Designing a nanobody against PTPN20

The target is human tyrosine-protein phosphatase non-receptor type 20 (PTPN20).

Target sequence: IMQEFMALELKNLPGEFNSGNQPSNREKNRYRDILPYDSTRVPLGKSKDYINASYIRIVNCGEEYFYIATQGPLLSTIDDFWQMVLENNSNVIAMITREIEGGIIKCYHYWPISLKKPLELKHFRVFLENYQILQYFIIRMFQVVEKSTGTSHSVKQLQFTKWPDHGTPASADSFIKYIRYARKSHLTGPMVVHCSAGIGRTGVFLCVDVVFCAIVKNCSFNIMDIVAQMREQRSGMVQTKEQYHFCYDIVLEV

Starting nanobody, numbered sequentially along the chain: QVQLQESGGGLVQPGGSLRLSCAASGFTFSSYRMSWVRQAPGEGREWVSGISSSGGSTDYADSVKGRFTIARDNVKNTLYLLMDSLKSDDTAVYYCAKEGRQTTGSQPDHFDSWGQGTQVTVSS

Predicted starting complex, target first:
Amino acid sequence: IMQEFMALELKNLPGEFNSGNQPSNREKNRYRDILPYDSTRVPLGKSKDYINASYIRIVNCGEEYFYIATQGPLLSTIDDFWQMVLENNSNVIAMITREIEGGIIKCYHYWPISLKKPLELKHFRVFLENYQILQYFIIRMFQVVEKSTGTSHSVKQLQFTKWPDHGTPASADSFIKYIRYARKSHLTGPMVVHCSAGIGRTGVFLCVDVVFCAIVKNCSFNIMDIVAQMREQRSGMVQTKEQYHFCYDIVLEV
Amino acid sequence: QVQLQESGGGLVQPGGSLRLSCAASGFTFSSYRMSWVRQAPGEGREWVSGISSSGGSTDYADSVKGRFTIARDNVKNTLYLLMDSLKSDDTAVYYCAKEGRQTTGSQPDHFDSWGQGTQVTVSS
Repeated sequence: IMQEFMALELKNLPGEFNSGNQPSNREKNRYRDILPYDSTRVPLGKSKDYINASYIRIVNCGEEYFYIATQGPLLSTIDDFWQMVLENNSNVIAMITREIEGGIIKCYHYWPISLKKPLELKHFRVFLENYQILQYFIIRMFQVVEKSTGTSHSVKQLQFTKWPDHGTPASADSFIKYIRYARKSHLTGPMVVHCSAGIGRTGVFLCVDVVFCAIVKNCSFNIMDIVAQMREQRSGMVQTKEQYHFCYDIVLEV
Repeated sequence: QVQLQESGGGLVQPGGSLRLSCAASGFTFSSYRMSWVRQAPGEGREWVSGISSSGGSTDYADSVKGRFTIARDNVKNTLYLLMDSLKSDDTAVYYCAKEGRQTTGSQPDHFDSWGQGTQVTVSS
């Protein structure tokens, strides 16, 4: 396991970060040094505007699993985030962070605060239709309406609330239930997955989701290969050796 | 037919206590994990506490930990919630909820049956 992670860390990956490094886009990044590759970044609209988000396609046993890995939205990027979700027809958002952890803002509160008042954005209105607070995660049902067309789209957000401030969860069980619920909830478009930076916890989620799908289909899988595929499409996916080890720990519990 | 009937709600002052009961019928009560869920006016549902089928394992939401106690009597087919040190934030309709059995495909914890609820109001 440790040698696999070191091999992944030593691999040189060619890729450019020109769009994320433009001065006009610097304020759109939560972390200055965590950027999408130009070749895989998610474009916004016809002008192909910038958001810190990457398409991730993982192939295993002839099956393709499609995600958007992205940072936790900033106040200035909330409109862009919802535009991305709508333009890609995504119906699931997996949020693997609390808004504030250890006194530090990890993700802005990008959704409507209450059932009573929608979130008014430049081009969209987002309604919180219902929510349930479960033991390990919160389920929120949104209706997103594009103002110009009246077109609406249903989105389920799943916020995992029990990832510890340091390290990885002591018990994999709650995270397993969370991932399985997210997969069961998926209907359309790539699954949008984020934490704070969109590479650590997000990488663990994607890896384990692919493994669970492989197990259901009675197919083989290779965690090192899955992580290698992710890293080709968004730099640094699965950030630490502890997170890499946790991918194995989860699989062993299944 | 699964039936869950909550009782024991009412009006109490802050710091007061209540004991909620849920009479269960129409299923093998002792085979299922049970939970209490609450919903304040204009809010979503919030899980409060859960108890294993045998009663040997209990869990609580952080907001009620140390103040609420969940219990069950598998002979009487009854679920309980003892609520102490009540606060105004505890004002809600409290529901008894039956968890579904885990099936192939690994369902998350979710509730397949609910009672009608009992109102708890904490006000000075």

All structures and binding outcomes here come from computation, not experiment.

Round 1 makes Gln102→Trp/Gln107→Leu in the nanobody's CDR3 loop, and the result is predicted to bind just as poorly as the start. Neither design settles into a reliable position on the target, so there are no contacts to interpret. The start remains the running best.

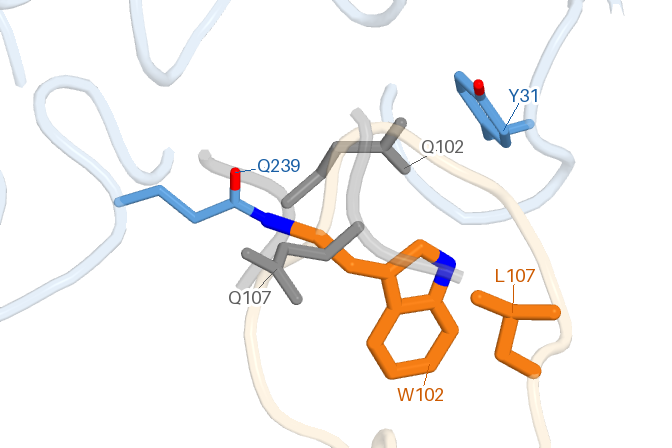
Gln102→Trp/Gln107→Leu, with old side chains in gray, new ones in orange, and target residues Tyr31 and Gln239 in blue. Each close-up shows one of several predicted models, with close polar atoms joined by dashes; the text counts only contacts that most of the models share.

Round 2 tries His110→Tyr, also in CDR3, and predicted binding stays equally poor. The nanobody's placement is still uncertain, and the substitution is dropped.

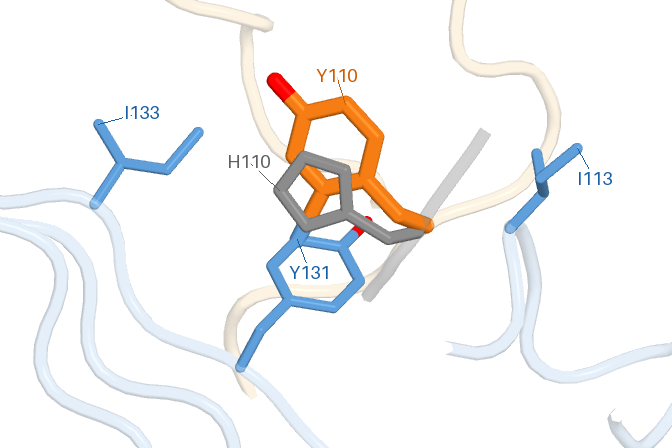
His110→Tyr, shown with target Ile113, Tyr131 and Ile133.

In round 3, Gly105→Tyr/Gln107→Leu/His110→Tyr is predicted to bind far more tightly and becomes the running best. A well-defined complex now appears. The binder's Tyr105 rests on target Val216, and its Tyr110 lies against target Leu134 and Phe137, pairing aromatic rings with hydrophobic surface. Leu107 sits against target Arg180 and Lys184, and its backbone hydrogen-bonds to the latter. Although arginine and lysine have charged tips, their long hydrocarbon stems can accommodate a leucine. Only Tyr105 has not appeared before, but it is not tested alone, so the gain belongs to the combination.

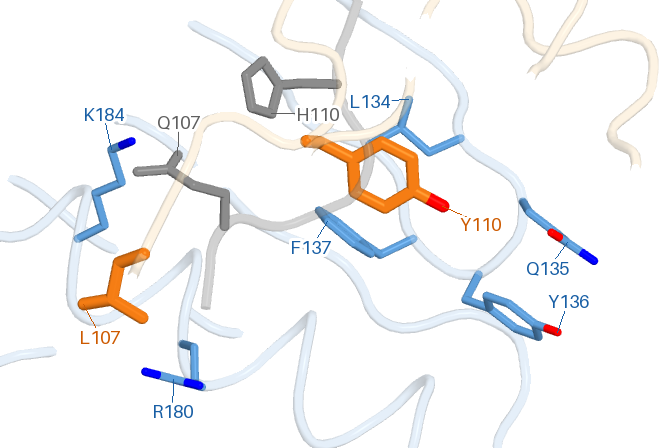
His110→Tyr and Gln107→Leu, with target residues including Leu134, Phe137, Arg180 and Lys184.

Round 4 introduces Ser106→Asp/Asp109→Glu in CDR3, giving a design predicted to bind far more weakly. In the running best, the backbone of Ser106 hydrogen-bonds to target Arg180, and Asp109 forms a salt bridge with target Lys184. The variant has no dependable placement and is discarded. Glutamate keeps the charge but adds a carbon, which may spoil the fit, though either substitution could be responsible.

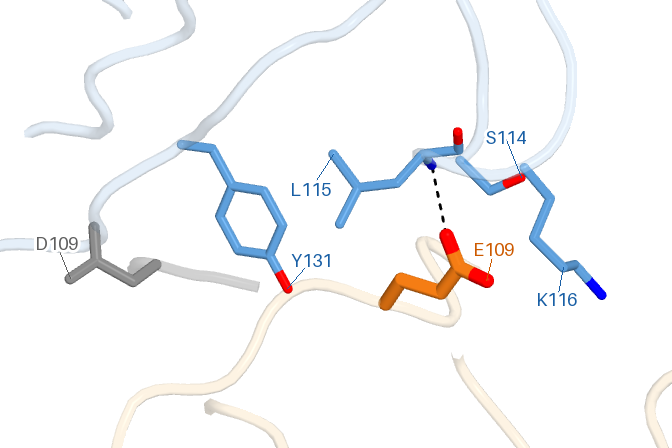
Asp109→Glu, shown with target Ser114, Leu115, Lys116 and Tyr131.

With Thr104→Asp/Tyr105→Val in round 5, the nanobody is predicted to bind more weakly, so the running best stands. Thr104 had a backbone hydrogen bond to target Arg180, whereas Asp104 only grazes target Val216. The smaller Val105 loses the tyrosine's hold on that same residue. Other contacts go too, including the salt bridge from binder Glu99 to target Lys177. A charge beside hydrophobic surface and the loss of a ring are both plausible causes.

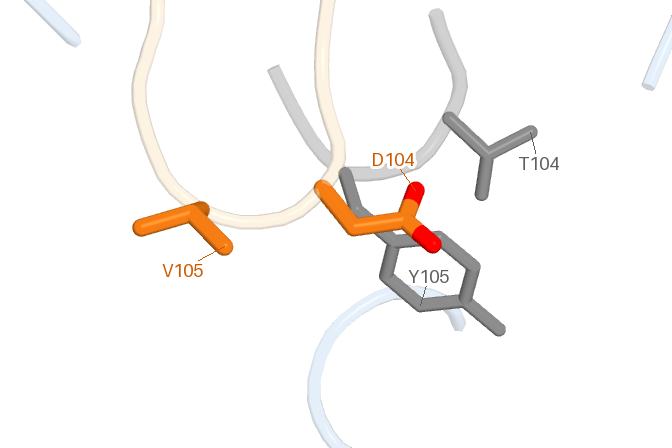
Thr104→Asp/Tyr105→Val, with no target residue near enough to draw.

Round 6 brings Gly100→Ala/Thr104→Leu, which is predicted to bind more tightly, and both substitutions carry forward. Leu104 retains the backbone hydrogen bond to target Arg180 and now nestles against that residue and target Phe212, Ile215 and Val254. Filling this largely hydrophobic patch probably outweighs the contacts that binder Gln102 and Thr103 lose with Arg180. Position 100, earlier in CDR3, makes no lasting contact as either glycine or alanine.

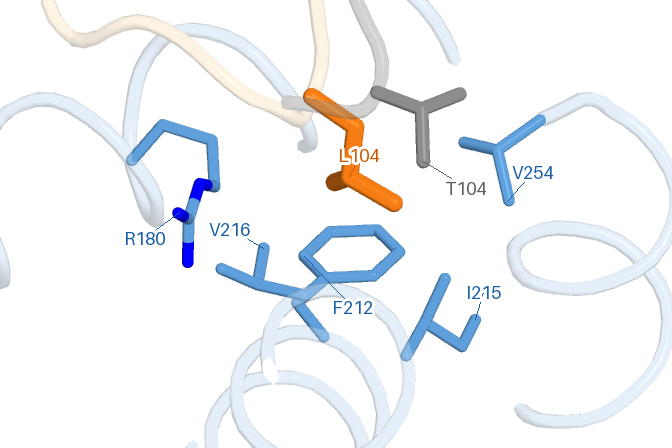
Thr104→Leu, with target Arg180, Phe212, Ile215, Val216 and Val254.

Round 7 combines Arg33→His/Leu107→Asn/Pro108→Lys, and the nanobody is predicted to bind far more weakly. Beforehand, Arg33 in CDR1 hydrogen-bonds to target Gln135, though it sits near the like charge of target Lys177. Leu107 lies along target Arg180 and Lys184, and Pro108 just brushes Lys184. Afterwards, no convincing complex forms. Losing the arginine's bond, making position 107 polar, or replacing a rigid proline with a positive charge near lysine could each contribute. None of these substitutions is kept.

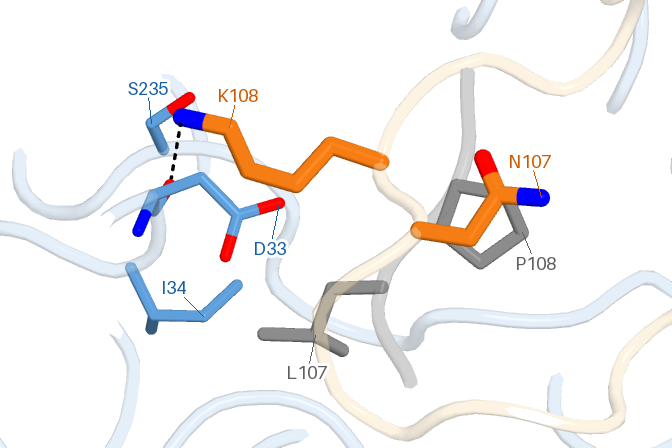
Pro108→Lys and Leu107→Asn, shown with target Asp33, Ile34 and Ser235.

Round 8 tests Ser106→Asp alone, with little change in predicted binding. At this stage neither residue holds on to the target. Binder Glu99 loses its salt bridge and Leu104 its packing against target Arg180, without evident cost. This casts suspicion on Asp109→Glu in round 4, although the surrounding loop has since changed. Serine stays.

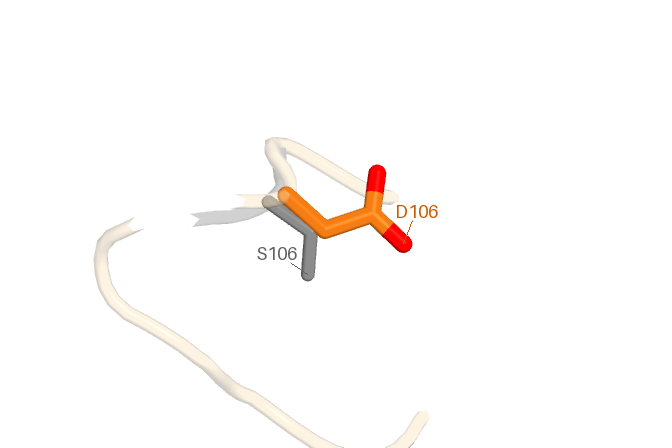
Ser106→Asp, with no target residue close enough to show.

In round 9, Arg101→Ser is predicted to bind about as tightly as the running best and is not adopted. Neither side chain at this CDR3 position engages the target consistently, and the neighbouring Gln102 loses its contact with target Lys177 to little effect.

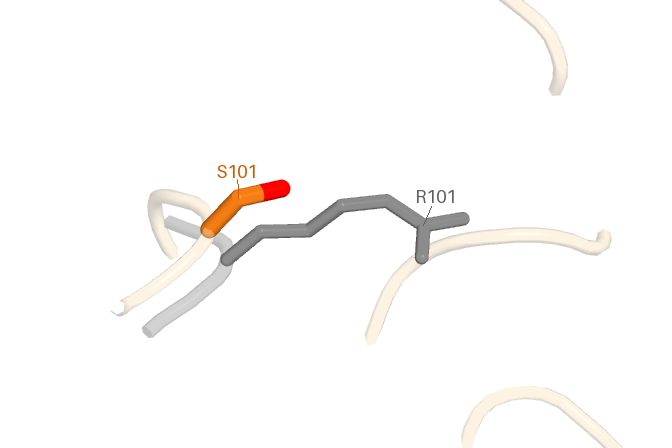
Arg101→Ser, with no target residue within drawing range.

Round 10 makes Arg101→Ser/Gln102→Trp/Tyr105→Trp, which is predicted to bind more tightly and becomes the running best. Where Gln102 lay against target Lys177 alone, Trp102 also covers Ile176. Trp105 reaches target Ile215 as well as Val216, while Ser101 remains uninvolved. Binder Leu107 and Pro108 gain contacts with target Tyr181, and Tyr110 with target Lys177, although Asp109 gives up its salt bridge. The broad indole rings may bury more nonpolar surface on the target's helices. Trp102 did not rescue round 1, so any benefit seems to need an already anchored loop.

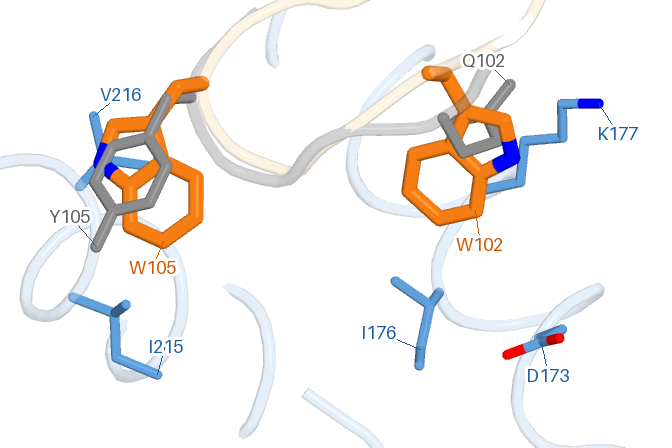
Gln102→Trp and Tyr105→Trp, with target Asp173, Ile176, Lys177, Ile215 and Val216.

Round 11 applies Ala100→Gly/Ser106→Asp, and predicted binding is essentially unchanged, so the running best is retained. Neither position has a stable target contact before or after. Since the alanine appears dispensable, Leu104 is the likelier source of the gain in round 6.

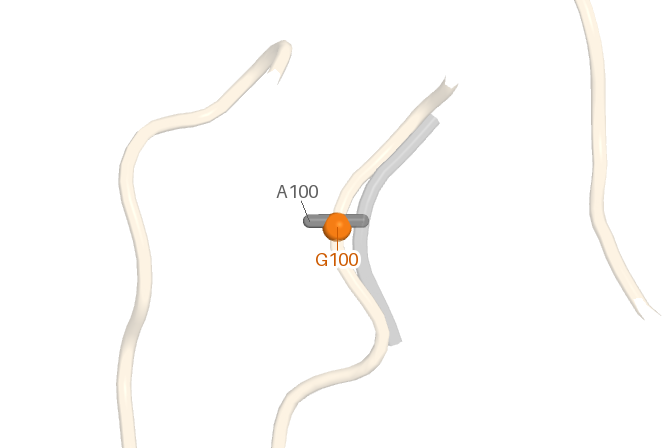
Ala100→Gly, with no target residue near enough to appear.

After Leu104→Glu/Leu107→Tyr in round 12, the design is predicted to bind more weakly and is set aside. Leu104 was seated among target Arg180, Phe212, Ile215, Val216 and Val254, but Glu104 merely skims Arg180 and Lys184, forming no salt bridge. Tyr107 keeps the backbone hydrogen bond to target Lys184 but loses the leucine's packing against Arg180, Tyr181 and Lys184. Both tryptophans also trade hydrophobic contacts for contacts with Arg180. As in round 5, an acid at 104 seems ill suited to this patch, though again a second substitution may share the blame.

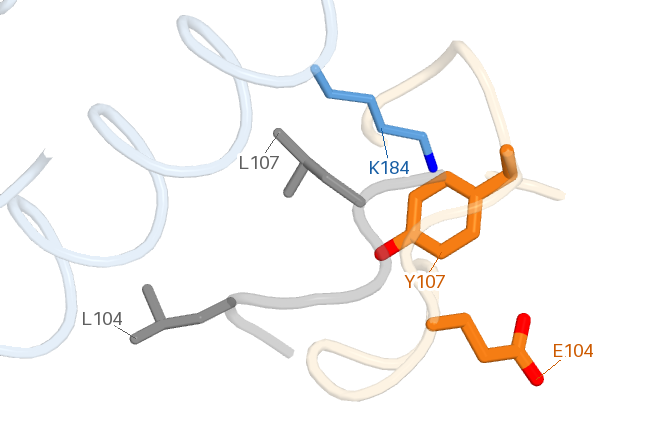
Leu104→Glu/Leu107→Tyr, shown with target Lys184.

Round 13 tries Trp105→Tyr/Ser106→Asp, which is predicted to bind about equally well and is not carried forward. Tyr105 keeps the contact with target Val216 but not Ile215, and position 106 still has no steady partner.

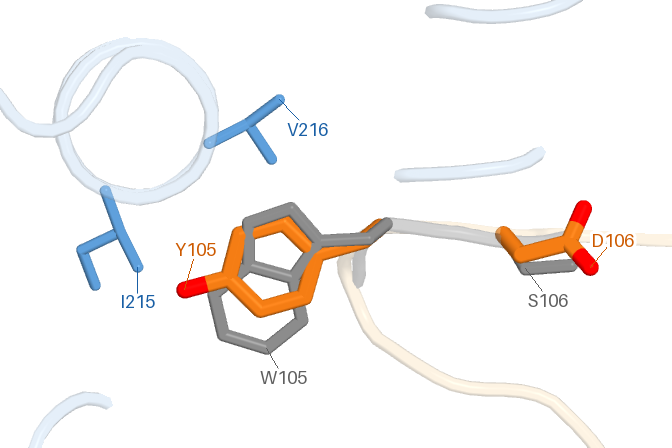
Trp105→Tyr/Ser106→Asp, with target Ile215 and Val216.

Round 14 isolates Trp105→Tyr, and predicted binding again holds level, leaving tryptophan in place. Here tyrosine reaches both target Ile215 and Val216, as tryptophan does. Elsewhere the loop gains contacts with target Arg180 and sheds others with Tyr181 and Lys177. Either ring appears to serve, which, together with round 9, points to Trp102 as the main contributor in round 10.

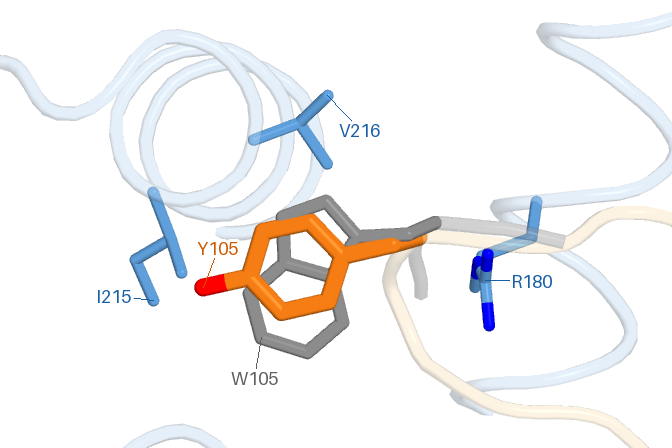
Trp105→Tyr, with target Arg180, Ile215 and Val216.

The overall best is the round 10 design, predicted to bind far more tightly than the start, with a confidently modelled interface. It carries Gly100→Ala/Arg101→Ser/Gln102→Trp/Thr104→Leu/Gly105→Trp/Gln107→Leu/His110→Tyr.

Its sequence: QVQLQESGGGLVQPGGSLRLSCAASGFTFSSYRMSWVRQAPGEGREWVSGISSSGGSTDYADSVKGRFTIARDNVKNTLYLLMDSLKSDDTAVYYCAKEASWTLWSLPDYFDSWGQGTQVTVSS

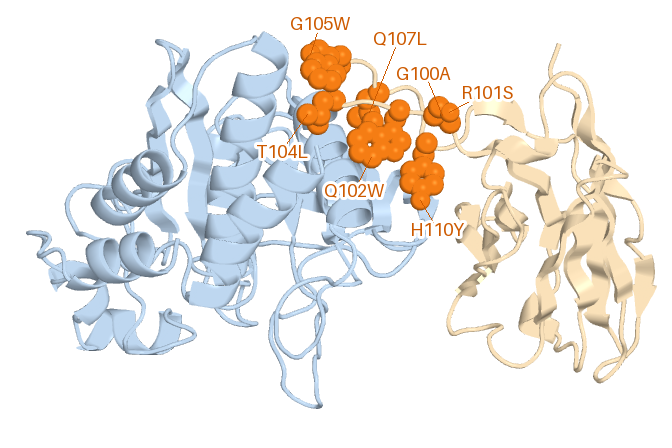
The whole complex, with the target in pale blue, the nanobody in pale orange, and side chains that differ from the start as orange spheres.

Against PTPN20, the predictions favor a CDR3 that spreads nonpolar side chains across the target's helices. They favor tryptophan at 102 against target Ile176 and Lys177, leucine at 104 in the patch around target Phe212, and tyrosine or tryptophan at 105 over target Ile215 and Val216. Leucine suits 107, along target Arg180, Tyr181 and Lys184, and tyrosine suits 110, beside target Leu134, Phe137 and Tyr181.

Unchanged residues complete the modelled interface. Framework residues Glu43 to Trp47 run along the target strand bearing Tyr131 and Ile133, partly through backbone hydrogen bonds. Binder Arg33 and Asp59 hydrogen-bond to target Gln135, Glu99 pairs with target Lys177, and Phe111 rests on target Leu134. Binder positions 100, 101 and 106 appear tolerant of the residues tried.

The predictions argue against an acid at 104, a small side chain at 105, replacing Leu107, or disturbing Arg33, Pro108 or Asp109, although each warning rests on substitutions made in combination. Despite the site's lysines and arginine, added negative charge never improves predicted binding in these rounds, whereas every gain comes with added hydrophobic contact.